# A minibinder against a Bacteroidota plasmid stabilization protein

A phenylalanine sat in the middle of the binding site, on a helix of the target, a plasmid stabilization protein from Bacteroidota. Around it lay leucines, a strand bearing a tryptophan, and a rim rich in lysine.

Target sequence: MQVIWTESAKLALKEIYNYYKRKASVKVAQKIRLNIFSSTKHLDKQPKMGHVEELLEDKEFEYRYLVEGNYKIIYFIKNKSVFIATVFDTRQSPEKLKKKI

Starting minibinder, 93 residues: MSERERLEAERDRIEYKMMELMFILFDVDDPDGLNIMSRIFNSGGPESVIKQFREFARRNPKGFSDPDNREEVKELRELLKELREVNEKLAKL

Predicted structure:
């Protein structure tokens, strides 16, 4: 099963990288980006390993999430592929996730 | 920890290091960069990483004047050898 990063998810990851590059260092930013990316490695064989995201129950897809540090990696399954929908900073209001999806 | 669990942990450690090197080798700002990396670990398998990097470098020659001699490619070749050994041991369990 493929794991596909949507345009929204790629942008979210880039914004996270740029934030830590500015606020800490390139090395910290690289590590956080790597940890988020690597957390999705097992979704190809275990696409239902993440929890159902209850905040998004009313949306078209069954959204699930993985947790890596302060981030939820929001994903769904469509056509035998896993789509990474976004990467959400859990320190923000949960309502921002509902608006983003 | 069982022998299977130990070998699986070693495989995960090797693949994590490979991903780190791939972020150096592949330009993630390229529209396809992150999904090329994702596909290597899901459908192409990690064994294809050097072939995929050569194809990527050919399309981006300004940034990659001697792709096969980069230190990161040398490290990937060593990690691929280690990965093959771990996978061979796992297959015998």
């Amino acid at each position: 099963m493929q794991v596909i990063w949507t345009e929204s998810a790629k942008l979210a990851l880039k914004e996270i990288y740029n934030y830590y590059k500015r606020k800490a260092s390139v090395k910290v930013a690289q590590k956080i980006r790597l940890n988020i990316f690597s957390s999705t490695k097992h979704l190809d064989k275990q696409p239902k390993m993440g929890h159902v995201e209850e905040l998004l129950e009313d949306k078209e897809f069954e959204y699930r999430y993985l947790v890596e540090g302060n981030y939820k990696i929001i994903y769904f399954i469509k056509n035998k592929s896993v789509f990474i929908a976004t990467v959400f900073d859990t320190r923000q209001s949960p309502e921002k996730l509902k608006k983003k999806i | 920890m069982s022998e299977r669990e130990r070998l699986e942990a070693e495989r995960d450690r090797i693949e994590y290091k490979m991903m780190e090197l791939m972020f150096i080798l592949f330009d993630v700002d390229d529209p396809d960069g992150l999904n090329i990396m994702s596909r290597i670990f899901n459908s192409g398998g990690p064994e294809s990483v050097i072939k995929q990097f050569r194809e990527f470098a050919r399309r981006n020659p300004k940034g990659f004047s001697d792709p096969d001699n980069r230190e990161e490619v040398k490290e990937l070749r060593e990690l691929l050898k280690e990965l093959r050994e771990v996978n061979e041991k796992l297959a015998k369990l």

That phenylalanine, target F37, was met by M19 and F23 from binder helix 1 and by L34, M37 and S38 from binder helix 2. Each variant was built on the best design so far, called the working design, and compared with it. All structures and binding changes described here were predicted by computation, and none was observed experimentally. Substitutions always refer to the binder.

## The central patch and the end of helix 2

The first variant evaluated was M19A/D29E/N42Q. Binder M19 had rested on target F37, S38 and K41, D29 had grazed target K14, and N42 had lain against target V3 and D44. This binder was predicted to bind far more weakly than the start. A19 reached only target F37, E29 still grazed K14, and Q42 added target Q2. Removing methionine's long nonpolar chain probably left the central patch poorly covered.

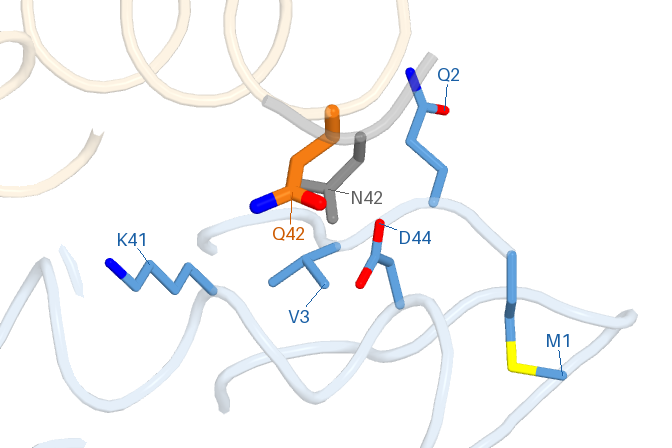
N42Q near target Q2, V3 and D44, with the old side chain gray, the new one orange and target residues blue. Throughout, dashed lines are the polar contacts of just the one model drawn; the description keeps to bonds found in a majority of the models.

D29E/P31D/N42Q repeated two of those substitutions and replaced binder P31, whose backbone had hydrogen-bonded to target K10. The modelled interaction benefited, and this became the working design. E29 and D31 made no lasting target contact, while Q42 touched target Q2, V3 and D44 and hydrogen-bonded to the V3 backbone. No single substitution could be credited, but the comparison cast suspicion on M19A in the previous variant.

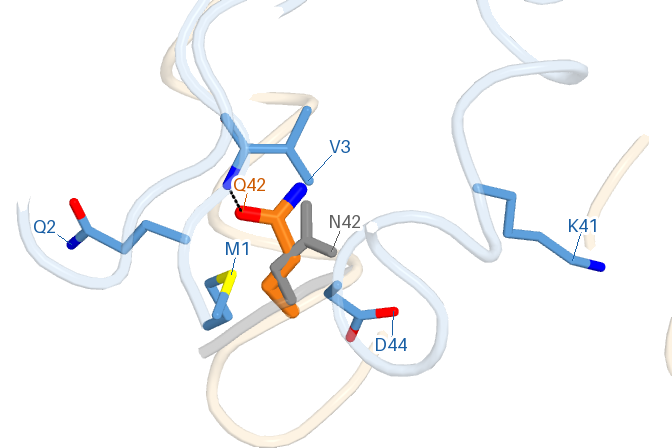
N42Q beside target M1, Q2, V3, K41 and D44.

## The faces of helices 1 and 2

E15Q/E20V/F23K was checked in silico. Binder E15 had formed a salt bridge with target K41, E20 had touched target L34, and F23 had covered target R33, L34 and F37. It looked like a large downgrade. No reliable bound arrangement emerged, so new contacts could not be read. Plausibly, lysine was a poor match for a nonpolar patch bordered by arginine, and the missing acids reduced attraction to the basic rim.

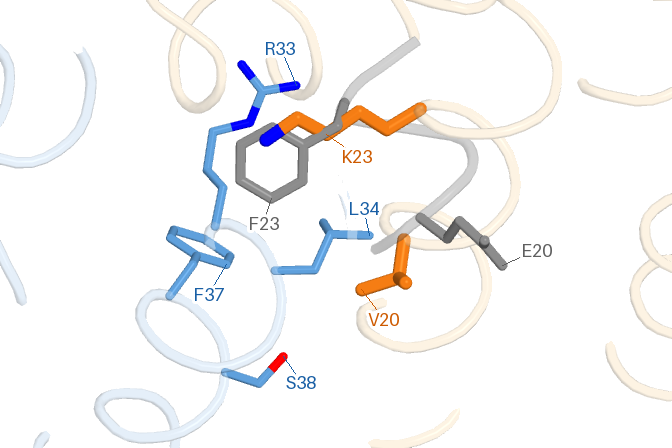
F23K and E20V with target R33, L34, F37 and S38.

Next evaluated was D12W/Y16V/L34T. Binder D12 had paired with target K41, and Y16 had lain on target L34 and S38 while hydrogen-bonding to target N35. Binder L34 had nestled among target W5, K10, L13 and F37. Predicted binding was much weaker than for the working design. W12 leaned on target S38 and K41 without a salt bridge, V16 scarcely reached target L34, and T34 lost target L13. A short, polar threonine probably suited that greasy pocket badly, though all three substitutions removed interactions.

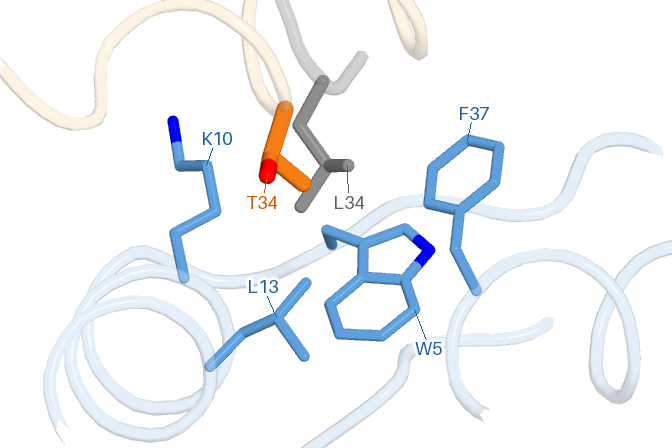
L34T among target W5, K10, L13 and F37.

N35Q/S38I/Q42K altered the residues facing the target's strand. Binder N35 had hydrogen-bonded to the backbone of target W5, and binder S38 and Q42 to that of target V3. The computed interaction suffered badly. The binder shifted: Q35 bonded to target K10, I38 sat on target W5 and K10, and K42 only brushed target Q2. Binder L34 also parted from target W5. The lost backbone hydrogen bonds had likely helped hold helix 2 in register.

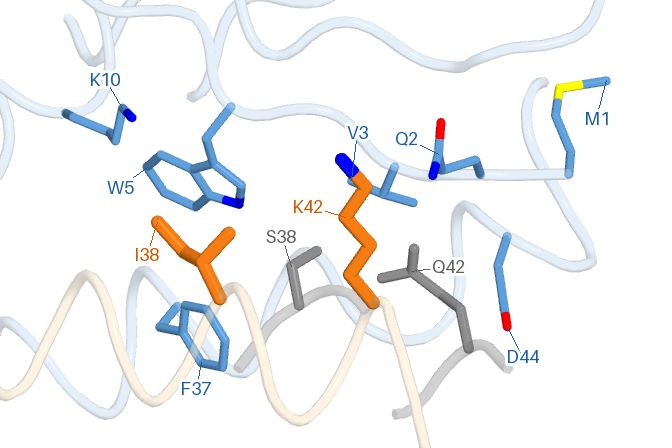
S38I and Q42K with target Q2, V3, W5, K10, F37 and D44.

Y16I/F23Y/M37L replaced the binder's tyrosine that bonded to target N35, along with two residues resting on target F37. Checked in silico, it looked like a steep downgrade. I16 touched target S38 and K41 but had no hydrogen bond, whereas Y23 and L37 kept their predecessors' partners. The contacts pointed toward position 16, although a hydroxyl at 23 or a branched chain at 37 might also have fitted less well.

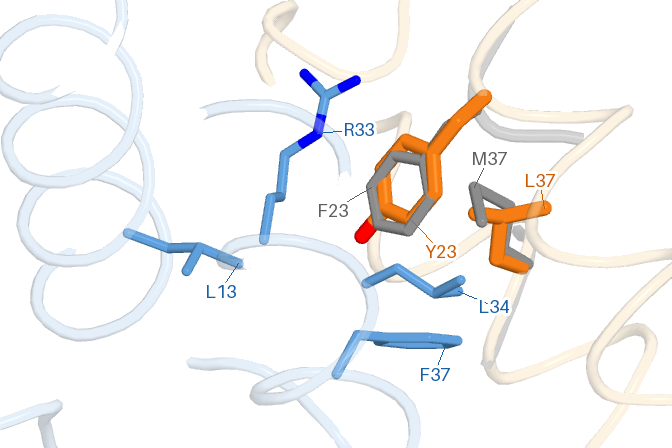
F23Y and M37L with target L13, R33, L34 and F37.

E15W/E20F/Q42F was evaluated next. Binder E15 had paired with target K41, E20 had met target L34, and Q42 had lain along target Q2, V3 and D44. This binder was expected to bind far more weakly than the working design. W15 found no stable partner, F20 stayed on target L34, and F42 turned toward target F37 and K41. Binder M19 lost its contact with target K41. The added aromatic bulk apparently could not repay the disruption around that lysine.

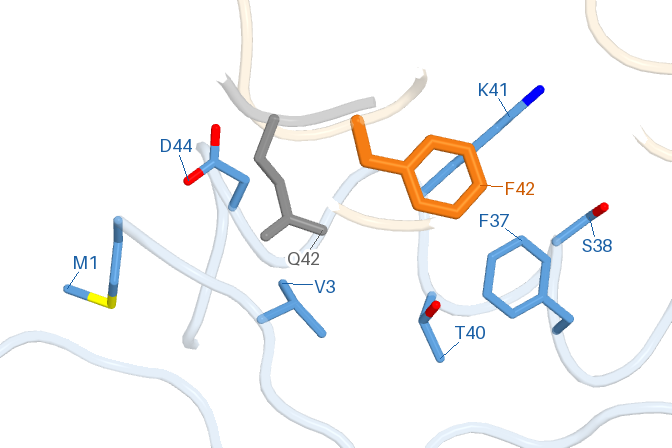
Q42F with target V3, F37, K41 and D44.

D12Y/F23L/L34M changed the binder's other acid on target K41, its ring over target R33, L34 and F37, and its pocket leucine beside target W5. The predicted interaction suffered. Y12 lay on target K41 and H42, and M34 retained the pocket contacts. L23 touched target L34 and made a backbone hydrogen bond with target R33, but neither it nor binder S38 now reached F37. Thinner cover of that ring and the missing salt bridge were likely costs.

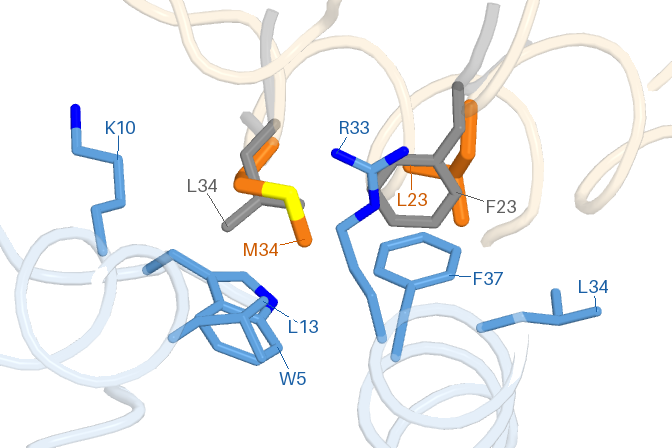
L34M and F23L with target W5, K10, L13, R33, L34 and F37.

## The flanking loops and the pocket beside target W5

E29D/Q42G/E47D was checked in silico. Binder E29 and E47 had held no steady contact, while Q42 had bonded to the backbone of target V3. It looked like an upgrade and became the working design. The restored D29 settled against target K14, G42 only skimmed target D44, and D47 stayed out of contact. Binder S43 gained a backbone hydrogen bond with target D44, though binder D32 drew near the like-charged target E7. Glycine may have let the adjoining loop approach more closely. Whichever substitution helped, the glutamine's contacts appeared dispensable.

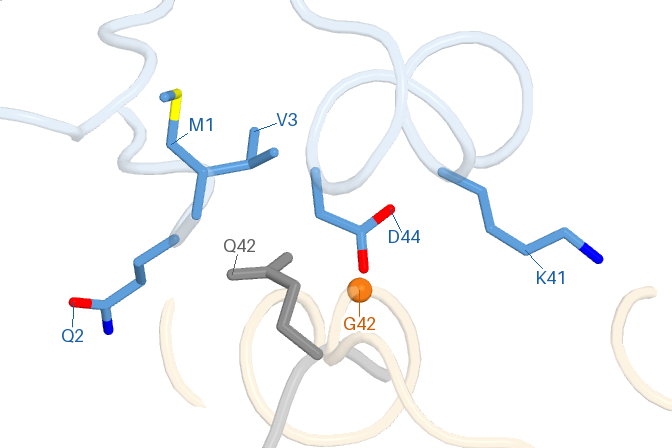
Q42G near target Q2, V3, K41 and D44.

Y16L/D29Q/L34I was then evaluated. Binder Y16 had by now been hydrogen-bonding to both K31 and N35 of the target, D29 had touched target K14, and binder L34 had occupied the pocket. Modelled binding was weaker than for the new working design. L16 kept only target L34, Q29 lost its hold on the target, and I34 met target W5, L13 and F37 but not K10. The loss of tyrosine's hydrogen bonds offered one explanation.

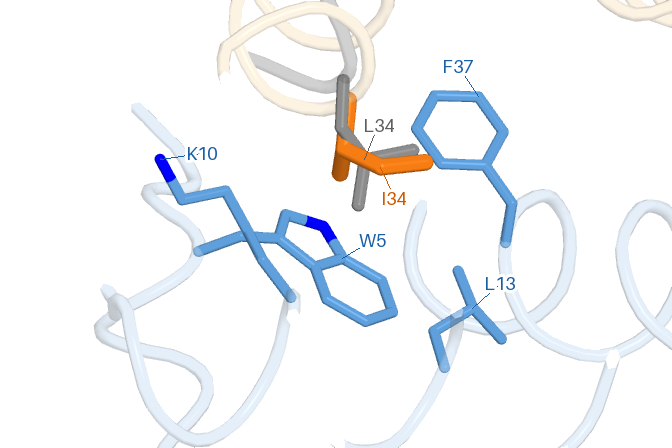
L34I with target W5, K10, L13 and F37.

E20Q/L34I/G44E put the same pocket substitution in different company. Binder E20 had touched target L34, and G44 had lacked a regular partner. The computed interaction was essentially unaffected, and the working design was kept. Q20 stayed on target L34, I34 met target W5, K10 and F37, and E44 remained unengaged. Binder S43 moved its hydrogen bonding from target D44 to Q2. Isoleucine thus seemed tolerable, suggesting that Y16L or D29Q had caused the preceding loss.

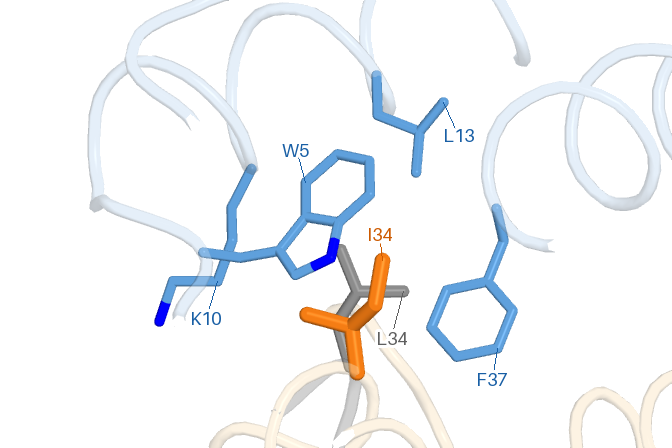
L34I in the pocket formed by target W5, K10, L13 and F37.

## Side chains around target F37

M19F/F23M/F41G was checked in silico. Binder M19 and F23 had both pressed on target F37, and F41 had just reached target K41. It looked like a major downgrade. The complex could not be placed with confidence, leaving no contacts to interpret. Perhaps the flexible chain and the flat ring were not interchangeable, or glycine loosened helix 2.

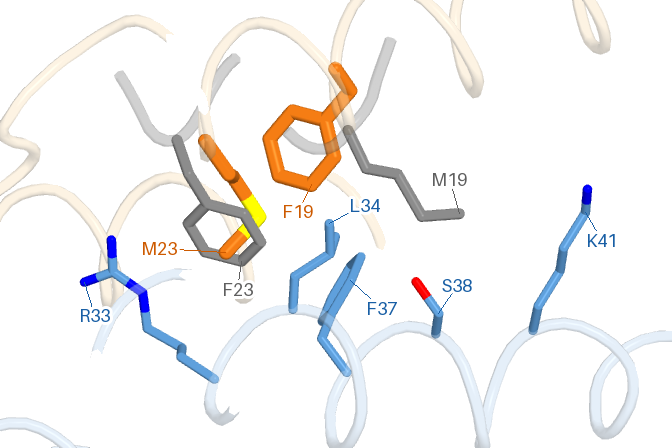
F23M and M19F with target R33, L34, F37, S38 and K41.

Evaluation moved to E20L/L34V/F41W. The old residues had respectively touched target L34, filled the pocket and grazed target K41. This binder was predicted to bind much more weakly than the working design. L20 and V34 kept the same partners, and W41 had no consistent contact. Binder D31 gained a salt bridge to target K14 as D29 left it, and Y16 lost its bond to target K31. These contacts did not explain so large a drop, though valine may have underfilled the pocket.

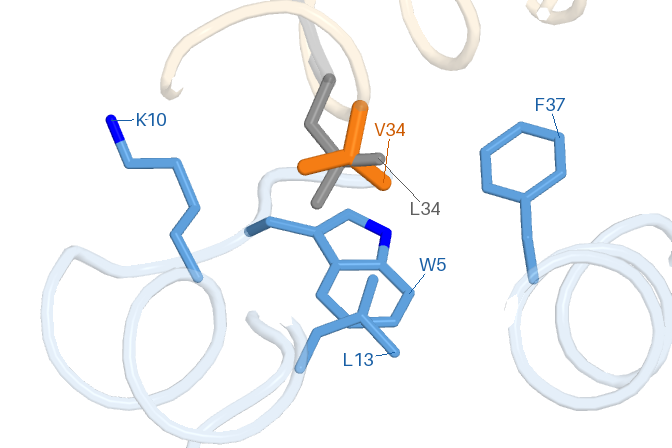
L34V among target W5, K10, L13 and F37.

In M19A/D29E/R70E, binder M19 had spanned target F37, S38 and K41, D29 had rested on target K14, and R70 had made no steady contact. The modelled interaction suffered severely. A19 hardly reached target L34 and F37, E29 stayed on K14, and E70 remained out of contact. Binder F41 moved onto target F37, and Y16 lost its bond to target K31. Both variants containing M19A had now fared very poorly, which implicated the lost methionine without isolating it.

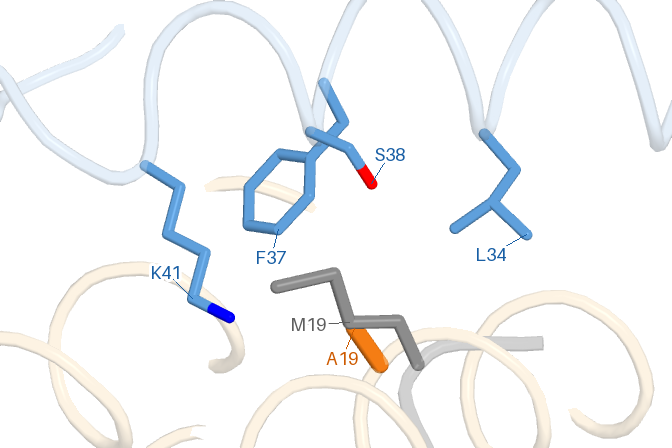
M19A facing target L34, F37, S38 and K41.

E15N/Y16A/F23I replaced the binder's partners for target K41, for target K31 and N35, and for target R33, L34 and F37, respectively. The in silico check suggested a large downgrade. N15 and A16 made no lasting contacts, and I23 held only target L34. Binder D12 and M19 also let go of target K41, so the smaller side chains probably loosened much of helix 1's grip.

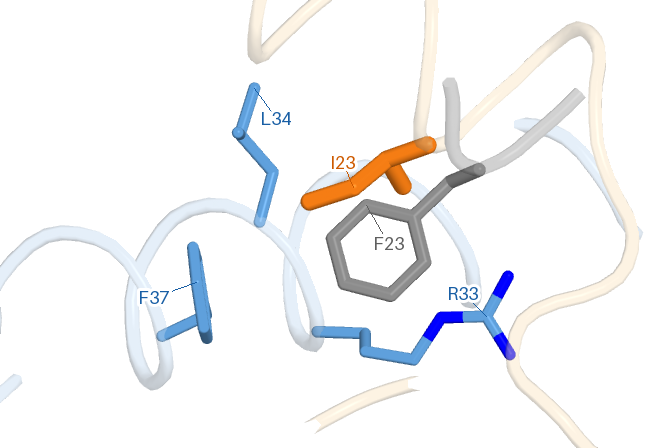
F23I beside target R33, L34 and F37.

## The charged rim

V28D/D29E/S43A was evaluated in the loops. Binder V28 had brushed target R33, D29 had touched target K14, and S43 had made a backbone hydrogen bond with target D44. Predicted binding was weaker than for the working design. D28 had no stable partner, while E29 and A43 only skimmed target K14 and Q2, respectively. Binder D27 gained bonds to target Y17 and R33, but D32 lost its salt bridge to target K10, and binder N35 its bond to the target W5 backbone. These indirect losses may have outweighed the gains.

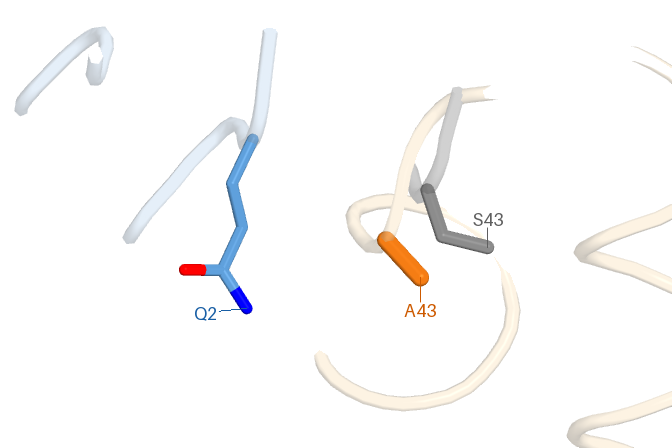
S43A near target Q2, with the old binder laid onto the new pose.

In F41M/G44E/G63I, binder F41 had lightly touched target K41, and neither glycine had held a steady contact. The computed interaction suffered. M41 and I63 did not engage the target. E44 formed a salt bridge with target K45 but sat near the acidic target D44, which lost its bond with binder S43. Binder R11 also approached target K45. Charge repulsion may have contributed, but G44E had been tolerated earlier, so F41M or an effect of G63I on the fold was also possible.

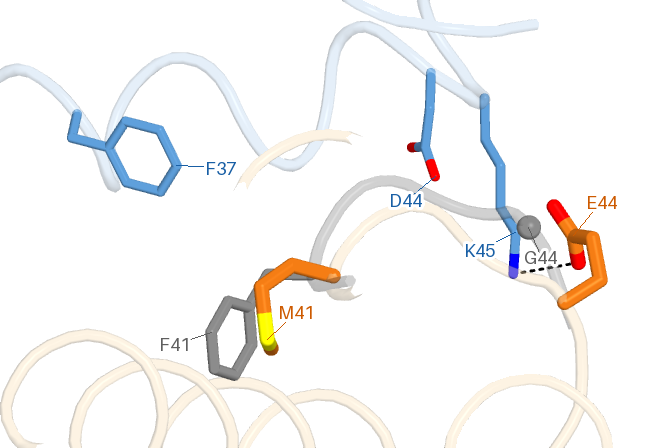
G44E and F41M with target F37, D44 and K45.

## The whole interface

The best design overall came from E29D/Q42G/E47D. It differed from the start by P31D/N42G/E47D, position 29 having returned to aspartate. It was predicted to bind better than the start, and its interface was modelled with confidence.

Final sequence: MSERERLEAERDRIEYKMMELMFILFDVDDDDGLNIMSRIFGSGGPDSVIKQFREFARRNPKGFSDPDNREEVKELRELLKELREVNEKLAKL

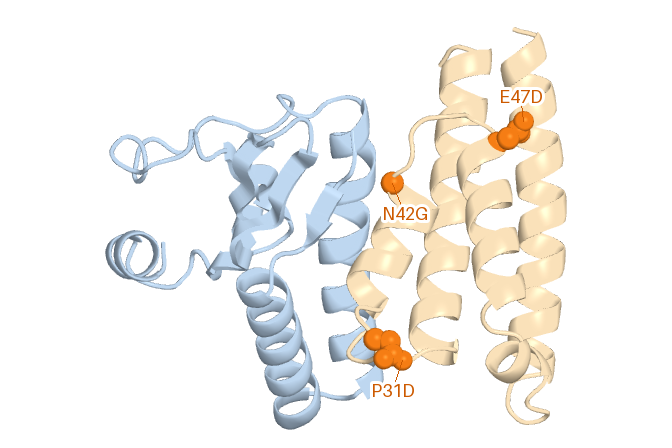
The final complex, with the target pale blue, the binder pale orange and side chains that differ from the start as orange spheres.

The predictions favored a close nonpolar cover for target F37: methionine at binder position 19, phenylalanine at 23 and leucine at 34, with M37 alongside. Isoleucine seemed acceptable at 34. Around this core they favored acids at binder 12 and 15 for target K41, and tyrosine at 16 to lie on target L34 while bonding to target K31 and N35. Small polar side chains at binder 35 and 38 suited the backbone of the target's strand. At the edges, the preferred design had D29 on target K14, D32 paired with target K10, and glycine at 42 beside the S43 backbone bond to target D44.

Because substitutions always came in groups, these preferences remained inferences. The predictions argued against shrinking the core side chains, putting charge or polarity among them, and trading the salt bridges or the hydrogen bonds of binder N35 and S38 for bulk. The predicted gains came from changes at the periphery that left the core residues intact.